The target is holo-[acyl-carrier-protein] synthase.

Target sequence: MIIGMGVDIIENARIKAAIKSSFSGRFIKKLFTEREVHLSNNKVSFFSGNFAAKEAFAKSLGTGFRGFMPYEVEVLRDNIGKPYIKLYGRALEKLYGLNDCFKQIGMKKCINQGICFNNIQVSITNTKDYACAFVIIEI

Starting binder sequence: SERMEELIEEAFDRLEELMDDDDEEEAIREAREDIKEFIEEVKEEAEDEGLSEEEYERYKRELKEALRIFILFIELMRNR

Here is the predicted structure of the unmutated complex.
Amino acid sequence: MIIGMGVDIIENARIKAAIKSSFSGRFIKKLFTEREVHLSNNKVSFFSGNFAAKEAFAKSLGTGFRGFMPYEVEVLRDNIGKPYIKLYGRALEKLYGLNDCFKQIGMKKCINQGICFNNIQVSITNTKDYACAFVIIEI
Amino acid sequence: SERMEELIEEAFDRLEELMDDDDEEEAIREAREDIKEFIEEVKEEAEDEGLSEEEYERYKRELKEALRIFILFIELMRNR
């Protein structure tokens, strides 16, 4: 059963304008984890795709980024390049508030490193000028 | 100078703190006011140190650019 869905599209130019300044370094860590920065290989399109996925997740909760920061939604790639989400901190708390089943799943995983949920699916697409992402939360 | 670098660092520290604020419009308003105050402090320090007008203008541009980048990051997080 789908209990949440979100979509986001973002212009690569907006991401480029934000991250390609010598003054951006102090602010990038509010949006992206060190792993995300490393995986990006400095590609604007990777940052755009990941940011779109974070926004899509926030929308799927029905709240947007209220009470958690974008870095708490870590967007990674598995060994075949498929995107997946790890949640930290207050982003986890918001998911738990959406449905108690996620709290039970999270408690069973009891690992102090971000939590990945099979019930959260993400898809990312890029064009030359845009990134678009979809997130579905199901139970 | 060390004092001037401290003022610039304090301005960046303040902007980082404001990025954690859930009220994005208030954060931008506060950032504009705080950077204006930092520019005045830089002006006073530049006068005390006897810095050239060119050196003062460089620090002023740094503070204004930091504010511009801060706003871009806040606007990225704003509504969708």
């Amino acid at each position: 059963m789908i209990i949440g869905m979100g979509v986001d599209i973002i212009e690569n130019a907006r991401i480029k304008a934000a991250i390609k300044s010598s003054f951006s370094g102090r602010f990038i860590k509010k949006l992206f984890t060190e792993r995300e920065v490393h995986l990006s290989n400095n590609k604007v399109s990777f940052f755009s795709g990941n940011f779109a996925a974070k926004e899509a997740f926030a929308k799927s909760l029905g709240t947007g980024f209220r009470g958690f920061m974008p870095y708490e939604v870590e967007v990674l790639r598995d060994n075949i390049g498929k995107p997946y989400i790890k949640l930290y901190g207050r982003a986890l708390e918001k998911l738990y508030g959406l449905n108690d089943c996620f709290k039970q799943i999270g408690m069973k995983k009891c690992i102090n490193q971000g939590i990945c949920f099979n019930n959260i699916q993400v898809s990312i697409t890029n064009t030359k000028d845009y990134a678009c992402a979809f997130v579905i939360i199901e139970i | 100078s060390e004092r001037m670098e401290e003022l610039i660092e304090e301005a960046f520290d303040r902007l980082e703190e404001l990025m954690d604020d859930d009220d994005e419009e208030e954060a931008i308003r506060e950032a504009r006011e705080d950077i204006k105050e930092f520019i005045e402090e830089v002006k006073e320090e530049a006068e005390d140190e006897g810095l050239s007008e060119e050196e003062y203008e460089r620090y002023k541009r740094e503070l204004k650019e930091a504010l511009r980048i801060f706003i871009l990051f806040i606007e990225l997080m704003r509504n969708r």

Every structure and outcome described here was computed, and none was measured experimentally.

## Candidate 1: E16Y, I69L

In the starting binder, the first baseline, Glu16 formed salt bridges with target Arg26 and Lys29, while Ile69 lay against target Ser21, Phe23 and Phe27. The prediction for E16Y/I69L read as a large loss in affinity. Tyr16 moved to target Lys30 and Met69, and Leu69 left Phe23. Lost charge pairing or poorer fit may have been responsible, and neither substitution was kept.

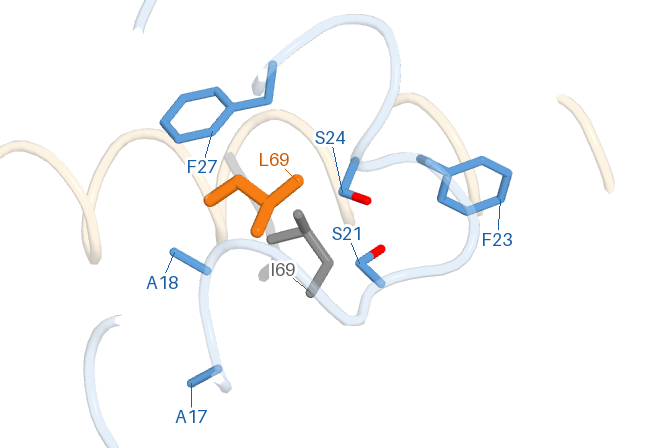
I69L near target Ser21, Phe23 and Phe27, with the old side chain gray, the new one orange and target residues blue. Each close-up shows one of several predicted models, with close polar atoms joined by dashes; some don't hold up in repeat predictions, and the text doesn't count them.

## Candidate 2: F12H, E62K, E75Q

Binder Phe12 touched target Phe23, Arg26 and Phe27; Glu62 met target Phe23; and Glu75 made a backbone hydrogen bond with target Arg14. The variant's predicted grip neither tightened nor loosened, so the baseline stood. The binder shifted, setting His12 against target Ser22, Phe23 and Arg26, while Lys62 and Gln75 made only glancing contact. Histidine's flat ring may have partly replaced phenylalanine's.

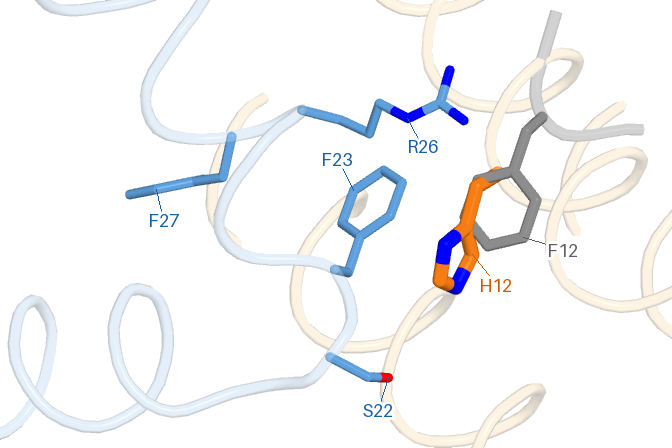
F12H beside target Ser22, Phe23, Arg26 and Phe27.

## Candidate 3: E16D, F73Y, R80S

Binder Glu16 paired with target Arg26 and Lys29, Phe73 occupied a patch including target Phe27, Ile28 and Leu31, and Arg80 had no lasting partner. This variant gave a predicted affinity gain and became the baseline.

In a shifted pose, Asp16 paired with target Arg26 and Lys30, and Tyr73 lay on target Phe27, Lys30 and Leu31. Ser80 nestled against target Glu55, Gly64 and Phe65, with hydrogen bonds to Glu55 and Phe65. Serine plausibly fitted where arginine could not, although its contribution was not isolated.

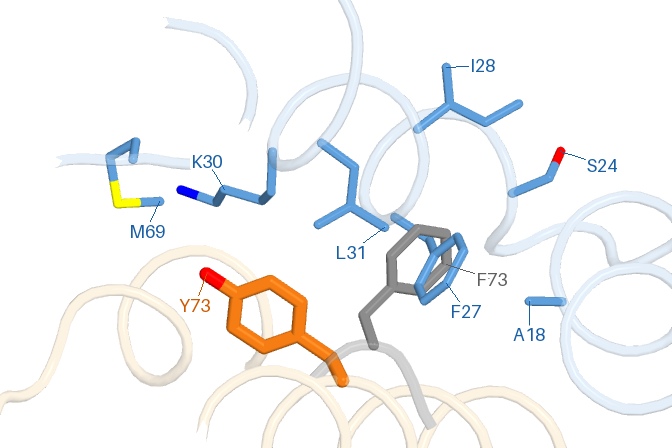
F73Y among target Phe27, Ile28, Lys30 and Leu31.

## Candidate 4: M19W, L72P, N79Y

Binder Met19 rested on target Phe23 and Lys30, and Leu72 on target Arg14 and Phe27; Asn79 grazed target Glu55 and Lys59. Were the binder to take on these substitutions, the expected result would be a severe loss of binding, so they were dropped. The complex could not be modelled reliably. Proline, lacking a backbone amide hydrogen, may have disrupted the binder's third helix, though the added aromatic bulk could also have interfered.

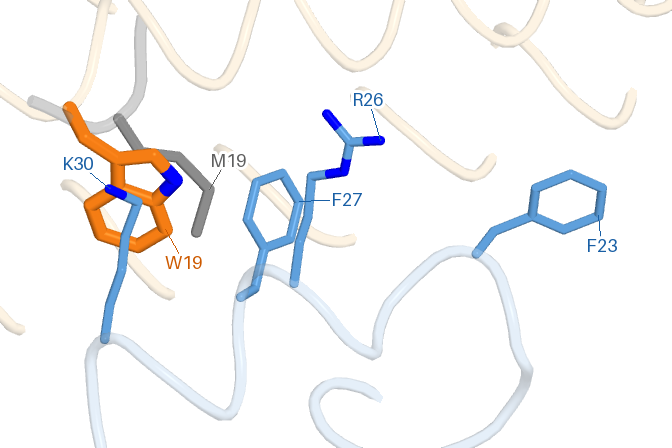
M19W near target Phe23, Phe27 and Lys30.

## Candidate 5: E9Q, D20N, E62L

Binder Glu9 and Asp20 formed salt bridges with target Arg26 and Lys30, respectively, and Glu62 hydrogen-bonded to target Ser22. With these substitutions, predicted affinity fell, and the baseline stood. The amides kept their partners through hydrogen bonds alone, while Leu62 scarcely reached Ser22. Weaker attraction to the target's positive side chains was a likely cause.

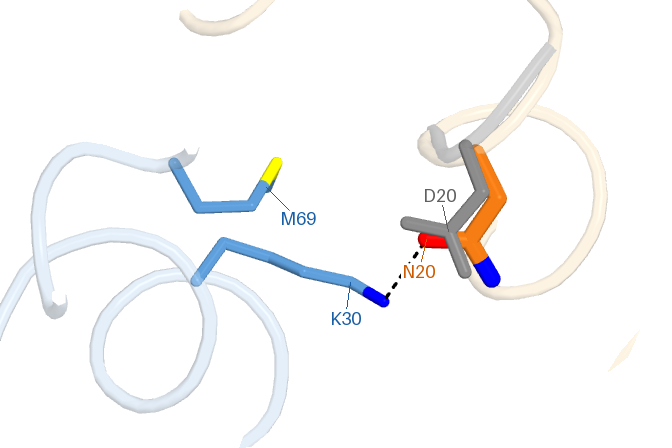
D20N beside target Lys30 and Met69.

## Candidate 6: E62G, E65M, E75D

Binder Glu62 and Glu65 contacted target Ser22 and Ser21, respectively, and Glu75 formed a salt bridge with target Arg14. In this variant, modelled recognition of the target was much poorer, and it was discarded. No dependable pose emerged to explain why, though glycine can destabilize helices and aspartate has less reach than glutamate.

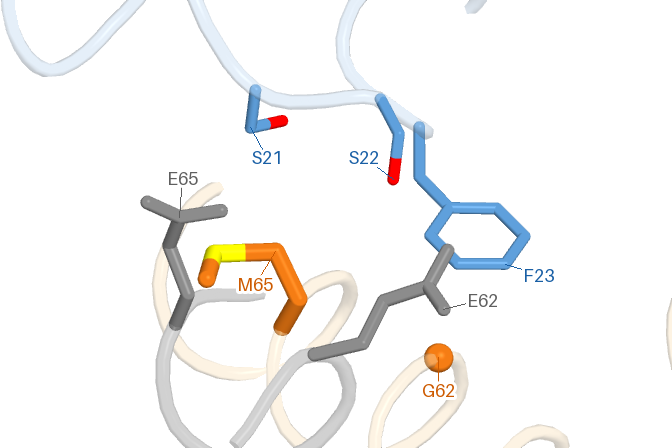
E65M and E62G near target Ser21, Ser22 and Phe23.

## Candidate 7: L15M, Y73K

Binder Leu15 touched target Phe23, and Tyr73 covered target Phe27, Lys30 and Leu31. The computed verdict was a large loss in affinity, leaving the baseline unchanged. The binder's placement was uncertain, but lysine would probably be a poor replacement for a ring on this largely hydrophobic patch, especially beside another lysine.

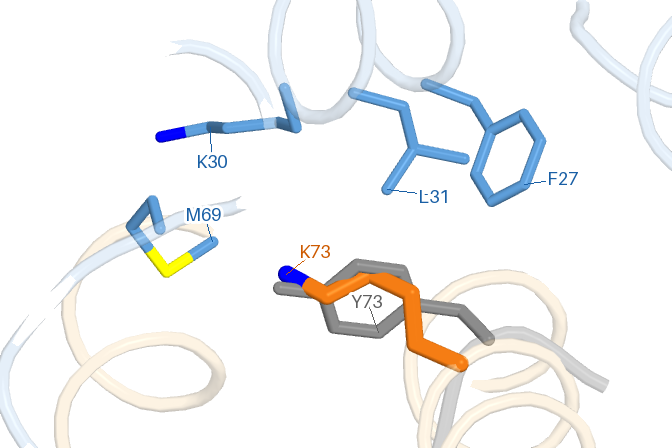
Y73K beside target Phe27, Lys30 and Leu31.

## Candidate 8: F12V, D16H, D20T

Binder Phe12 lay against target Ser22 and Phe23, while Asp16 paired with target Arg26 and Lys30, and Asp20 with that same lysine. The variant's predicted grip loosened greatly, and it was set aside. Val12 still touched Phe23, but the pose shifted, His16 and Thr20 formed no salt bridges, and binder Asp13 lost its own to Arg26. Disrupted charge pairing probably contributed.

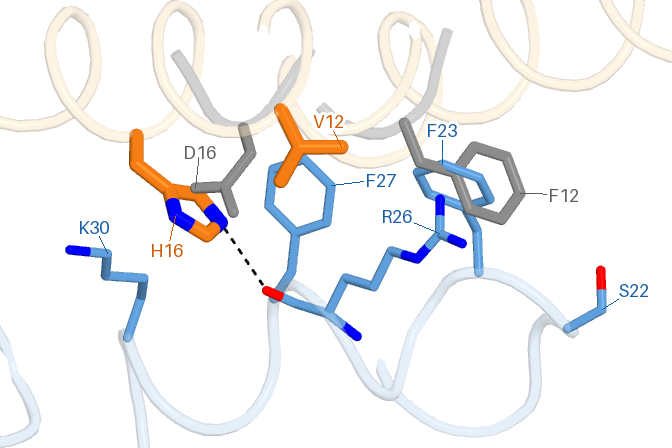
D16H and F12V near target Phe23, Arg26, Phe27 and Lys30.

## Candidate 9: R68D, S80R

Binder Arg68 had no persistent target contact, whereas Ser80 hydrogen-bonded to target Glu55 and Phe65. This variant gave a predicted affinity loss and was not kept. Asp68 likewise found no partner, and Arg80 only brushed target Lys59. Losing serine's contacts seemed the simplest explanation, although the charge reversal could also have mattered.

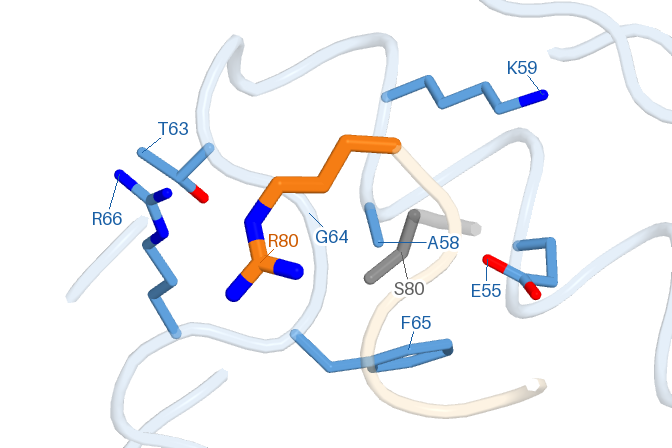
S80R among target Glu55, Lys59, Gly64 and Phe65.

## Candidate 10: E62V, A66S

Binder Glu62 hydrogen-bonded to target Ser22, and Ala66 touched target Phe23. Were the binder to adopt this pair, no real change in binding would be expected, so the baseline remained. Ser66 preserved the Phe23 contact, while Val62 hardly met Ser22, suggesting that glutamate's hydrogen bond was dispensable.

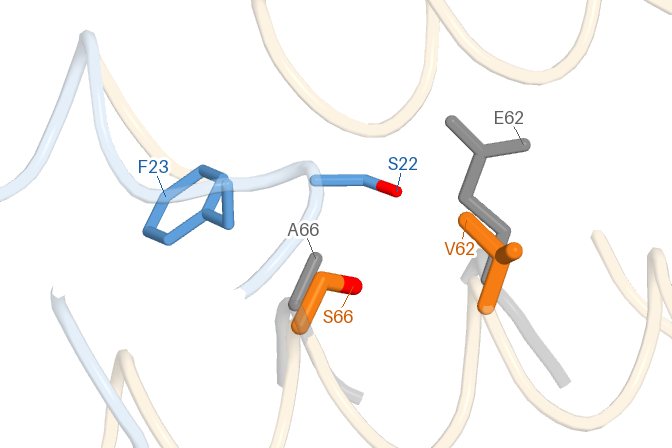
E62V and A66S beside target Ser22 and Phe23.

## Candidate 11: E62T, S80T

Binder Glu62 contacted target Ser22, and Ser80 sat against target Glu55, Gly64 and Phe65. With threonine at both positions, predicted affinity fell sharply, and the pair was rejected. Thr62 grazed Ser22, Thr80 stayed near Glu55 without serine's hydrogen bonds, and binder Leu72 left target Phe27. Since position 62 had tolerated similarly branched valine, the extra methyl at 80 was the likelier cause.

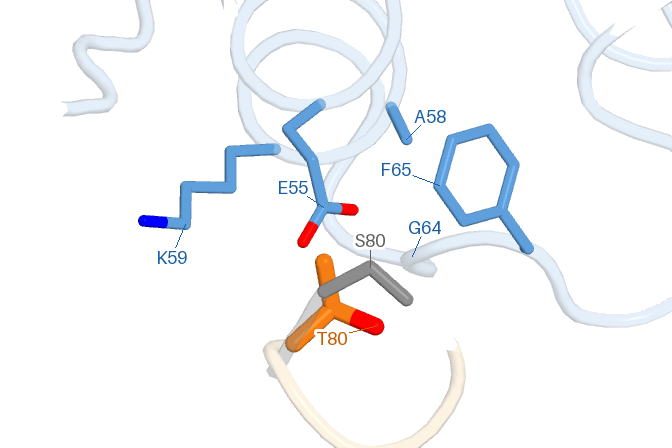
S80T among target Glu55, Lys59, Gly64 and Phe65.

## Candidate 12: D13H, L72S

Binder Asp13 paired with target Arg26, and Leu72 leaned on target Arg14 and Phe27. In this variant, predicted recognition was far poorer, and the baseline held. No trustworthy arrangement of the complex was found. Removing an acidic partner, hydrophobic surface or both could account for the decline.

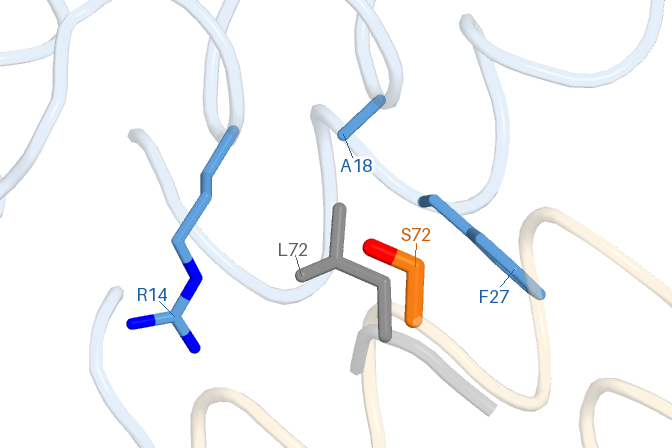
L72S near target Arg14, Ala18 and Phe27.

## Candidate 13: I69H, M77L

Binder Ile69 touched target Ala18, Phe23 and Phe27, while Met77 met target Phe65 and Pro70. The prediction pointed to a large loss in affinity, and neither substitution survived. Leu77 retained methionine's partners, but His69 left Phe23 and hydrogen-bonded to the backbone of target Ala17. That bond may not have repaid the cost of placing a polar ring among hydrophobic groups.

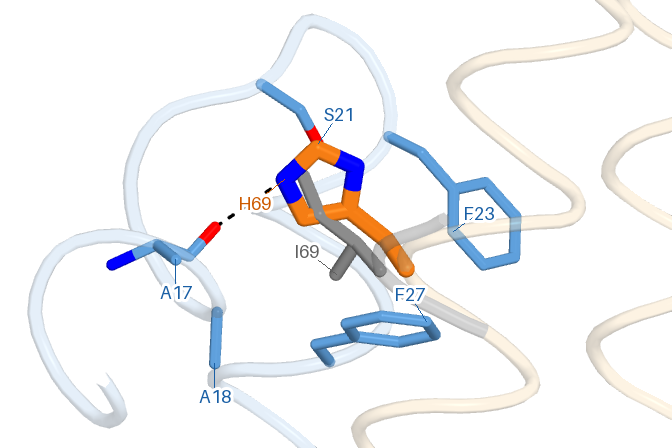
I69H among target Ala17, Ala18, Phe23 and Phe27.

## Candidate 14: A66G, L72Y

Binder Ala66 touched target Phe23, and Leu72 lay on target Arg14 and Phe27. The variant's predicted grip tightened, and it became the baseline. Tyr72 kept leucine's partners and also reached target Ile15. The broader ring plausibly outweighed both Gly66's fainter contact and the loss of binder Asp16's salt bridge to target Arg26, though neither substitution was tested alone.

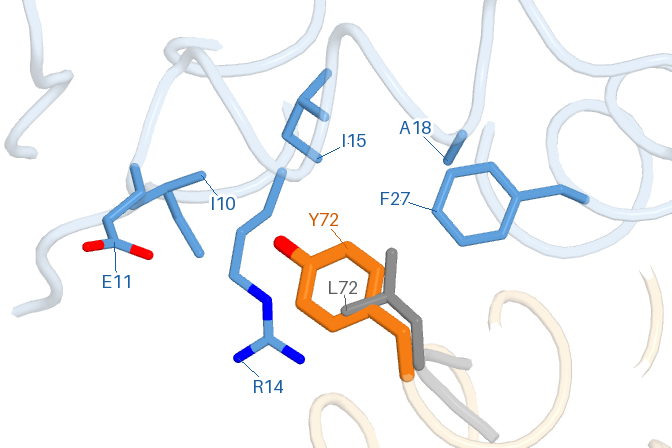
L72Y beside target Arg14, Ile15 and Phe27.

## Candidate 15: F12N, Y72F

Binder Phe12 covered target Ser22, Phe23 and Arg26, and Tyr72 met target Arg14, Ile15 and Phe27. This variant gave a large predicted affinity loss and was dropped. Yet Asn12 hydrogen-bonded to Ser22 and kept the other neighbours, while Phe72 added target Ala18. The contacts did not explain the result; either the ring at 12 or the hydroxyl at 72 may have mattered.

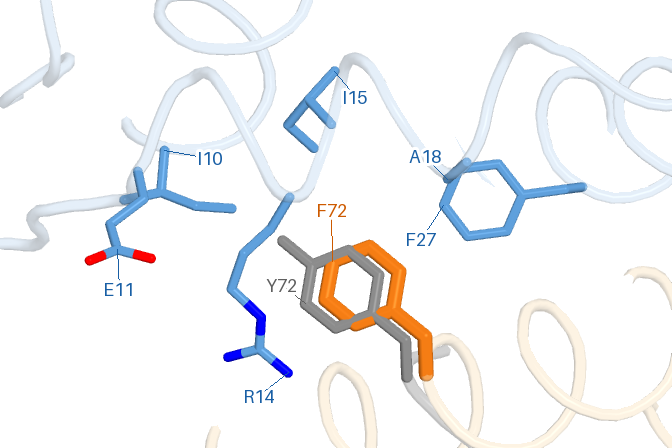
Y72F near target Arg14, Ile15, Ala18 and Phe27.

## Candidate 16: E62R, I69V

Binder Glu62 rested on target Ser22, and Ile69 on target Ala18, Phe23 and Phe27. Were the binder to carry this pair, improved binding would be expected, and both substitutions were kept. Val69 retained isoleucine's partners, and Arg62 only skimmed Ser22. Binder Glu65 gained hydrogen bonds to Ser22, and Tyr72 reached target Ala18, perhaps because the smaller valine let the helix settle closer.

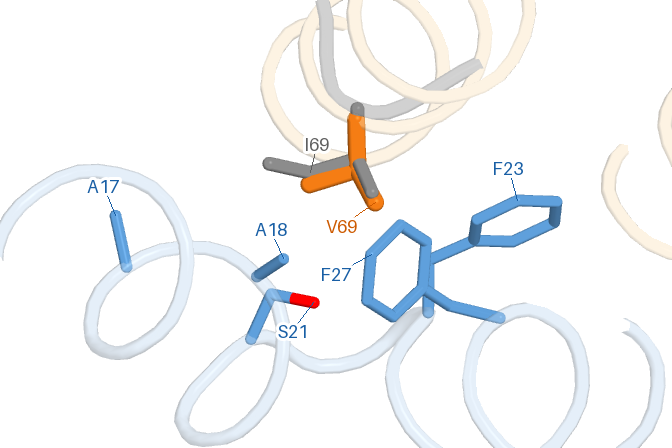
I69V among target Ala18, Phe23 and Phe27.

## The resulting design

Candidate 16 was the best overall, with far better predicted binding than the start. It carried E16D, E62R, A66G, I69V, L72Y, F73Y and R80S.

Final binder sequence: SERMEELIEEAFDRLDELMDDDDEEEAIREAREDIKEFIEEVKEEAEDEGLSEEEYERYKRRLKEGLRVFIYYIELMRNS

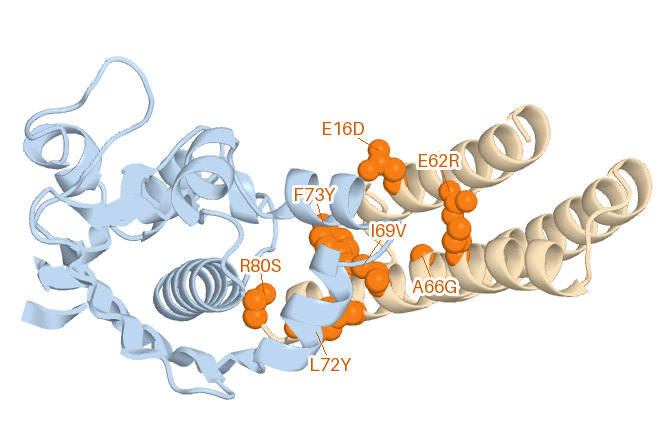
The final complex, with the target pale blue, the binder pale orange and side chains that differ from the start as orange spheres.

On the binder's first helix, the predictions favored acidic residues at 9, 13, 16 and 20, facing target Arg26 and Lys30, with a ring at 12 beside target Phe23. On the third helix, they favored compact, hydrophobic valine at 69 and tyrosines at 72 and 73 around target Phe27, followed by a terminal serine at 80 that hydrogen-bonded to target Glu55 and Phe65. Binder Glu65 and Glu75 supplied further polar contacts, and Leu15, Met19, Leu76 and Met77 hydrophobic ones, while position 62 appeared permissive.

Because substitutions came in groups, these individual preferences remain inferences. The predictions disfavored candidates that neutralized the first helix's acidic face, put histidine at 69 or lysine at 73, placed proline or serine at 72, or enlarged the serine at 80.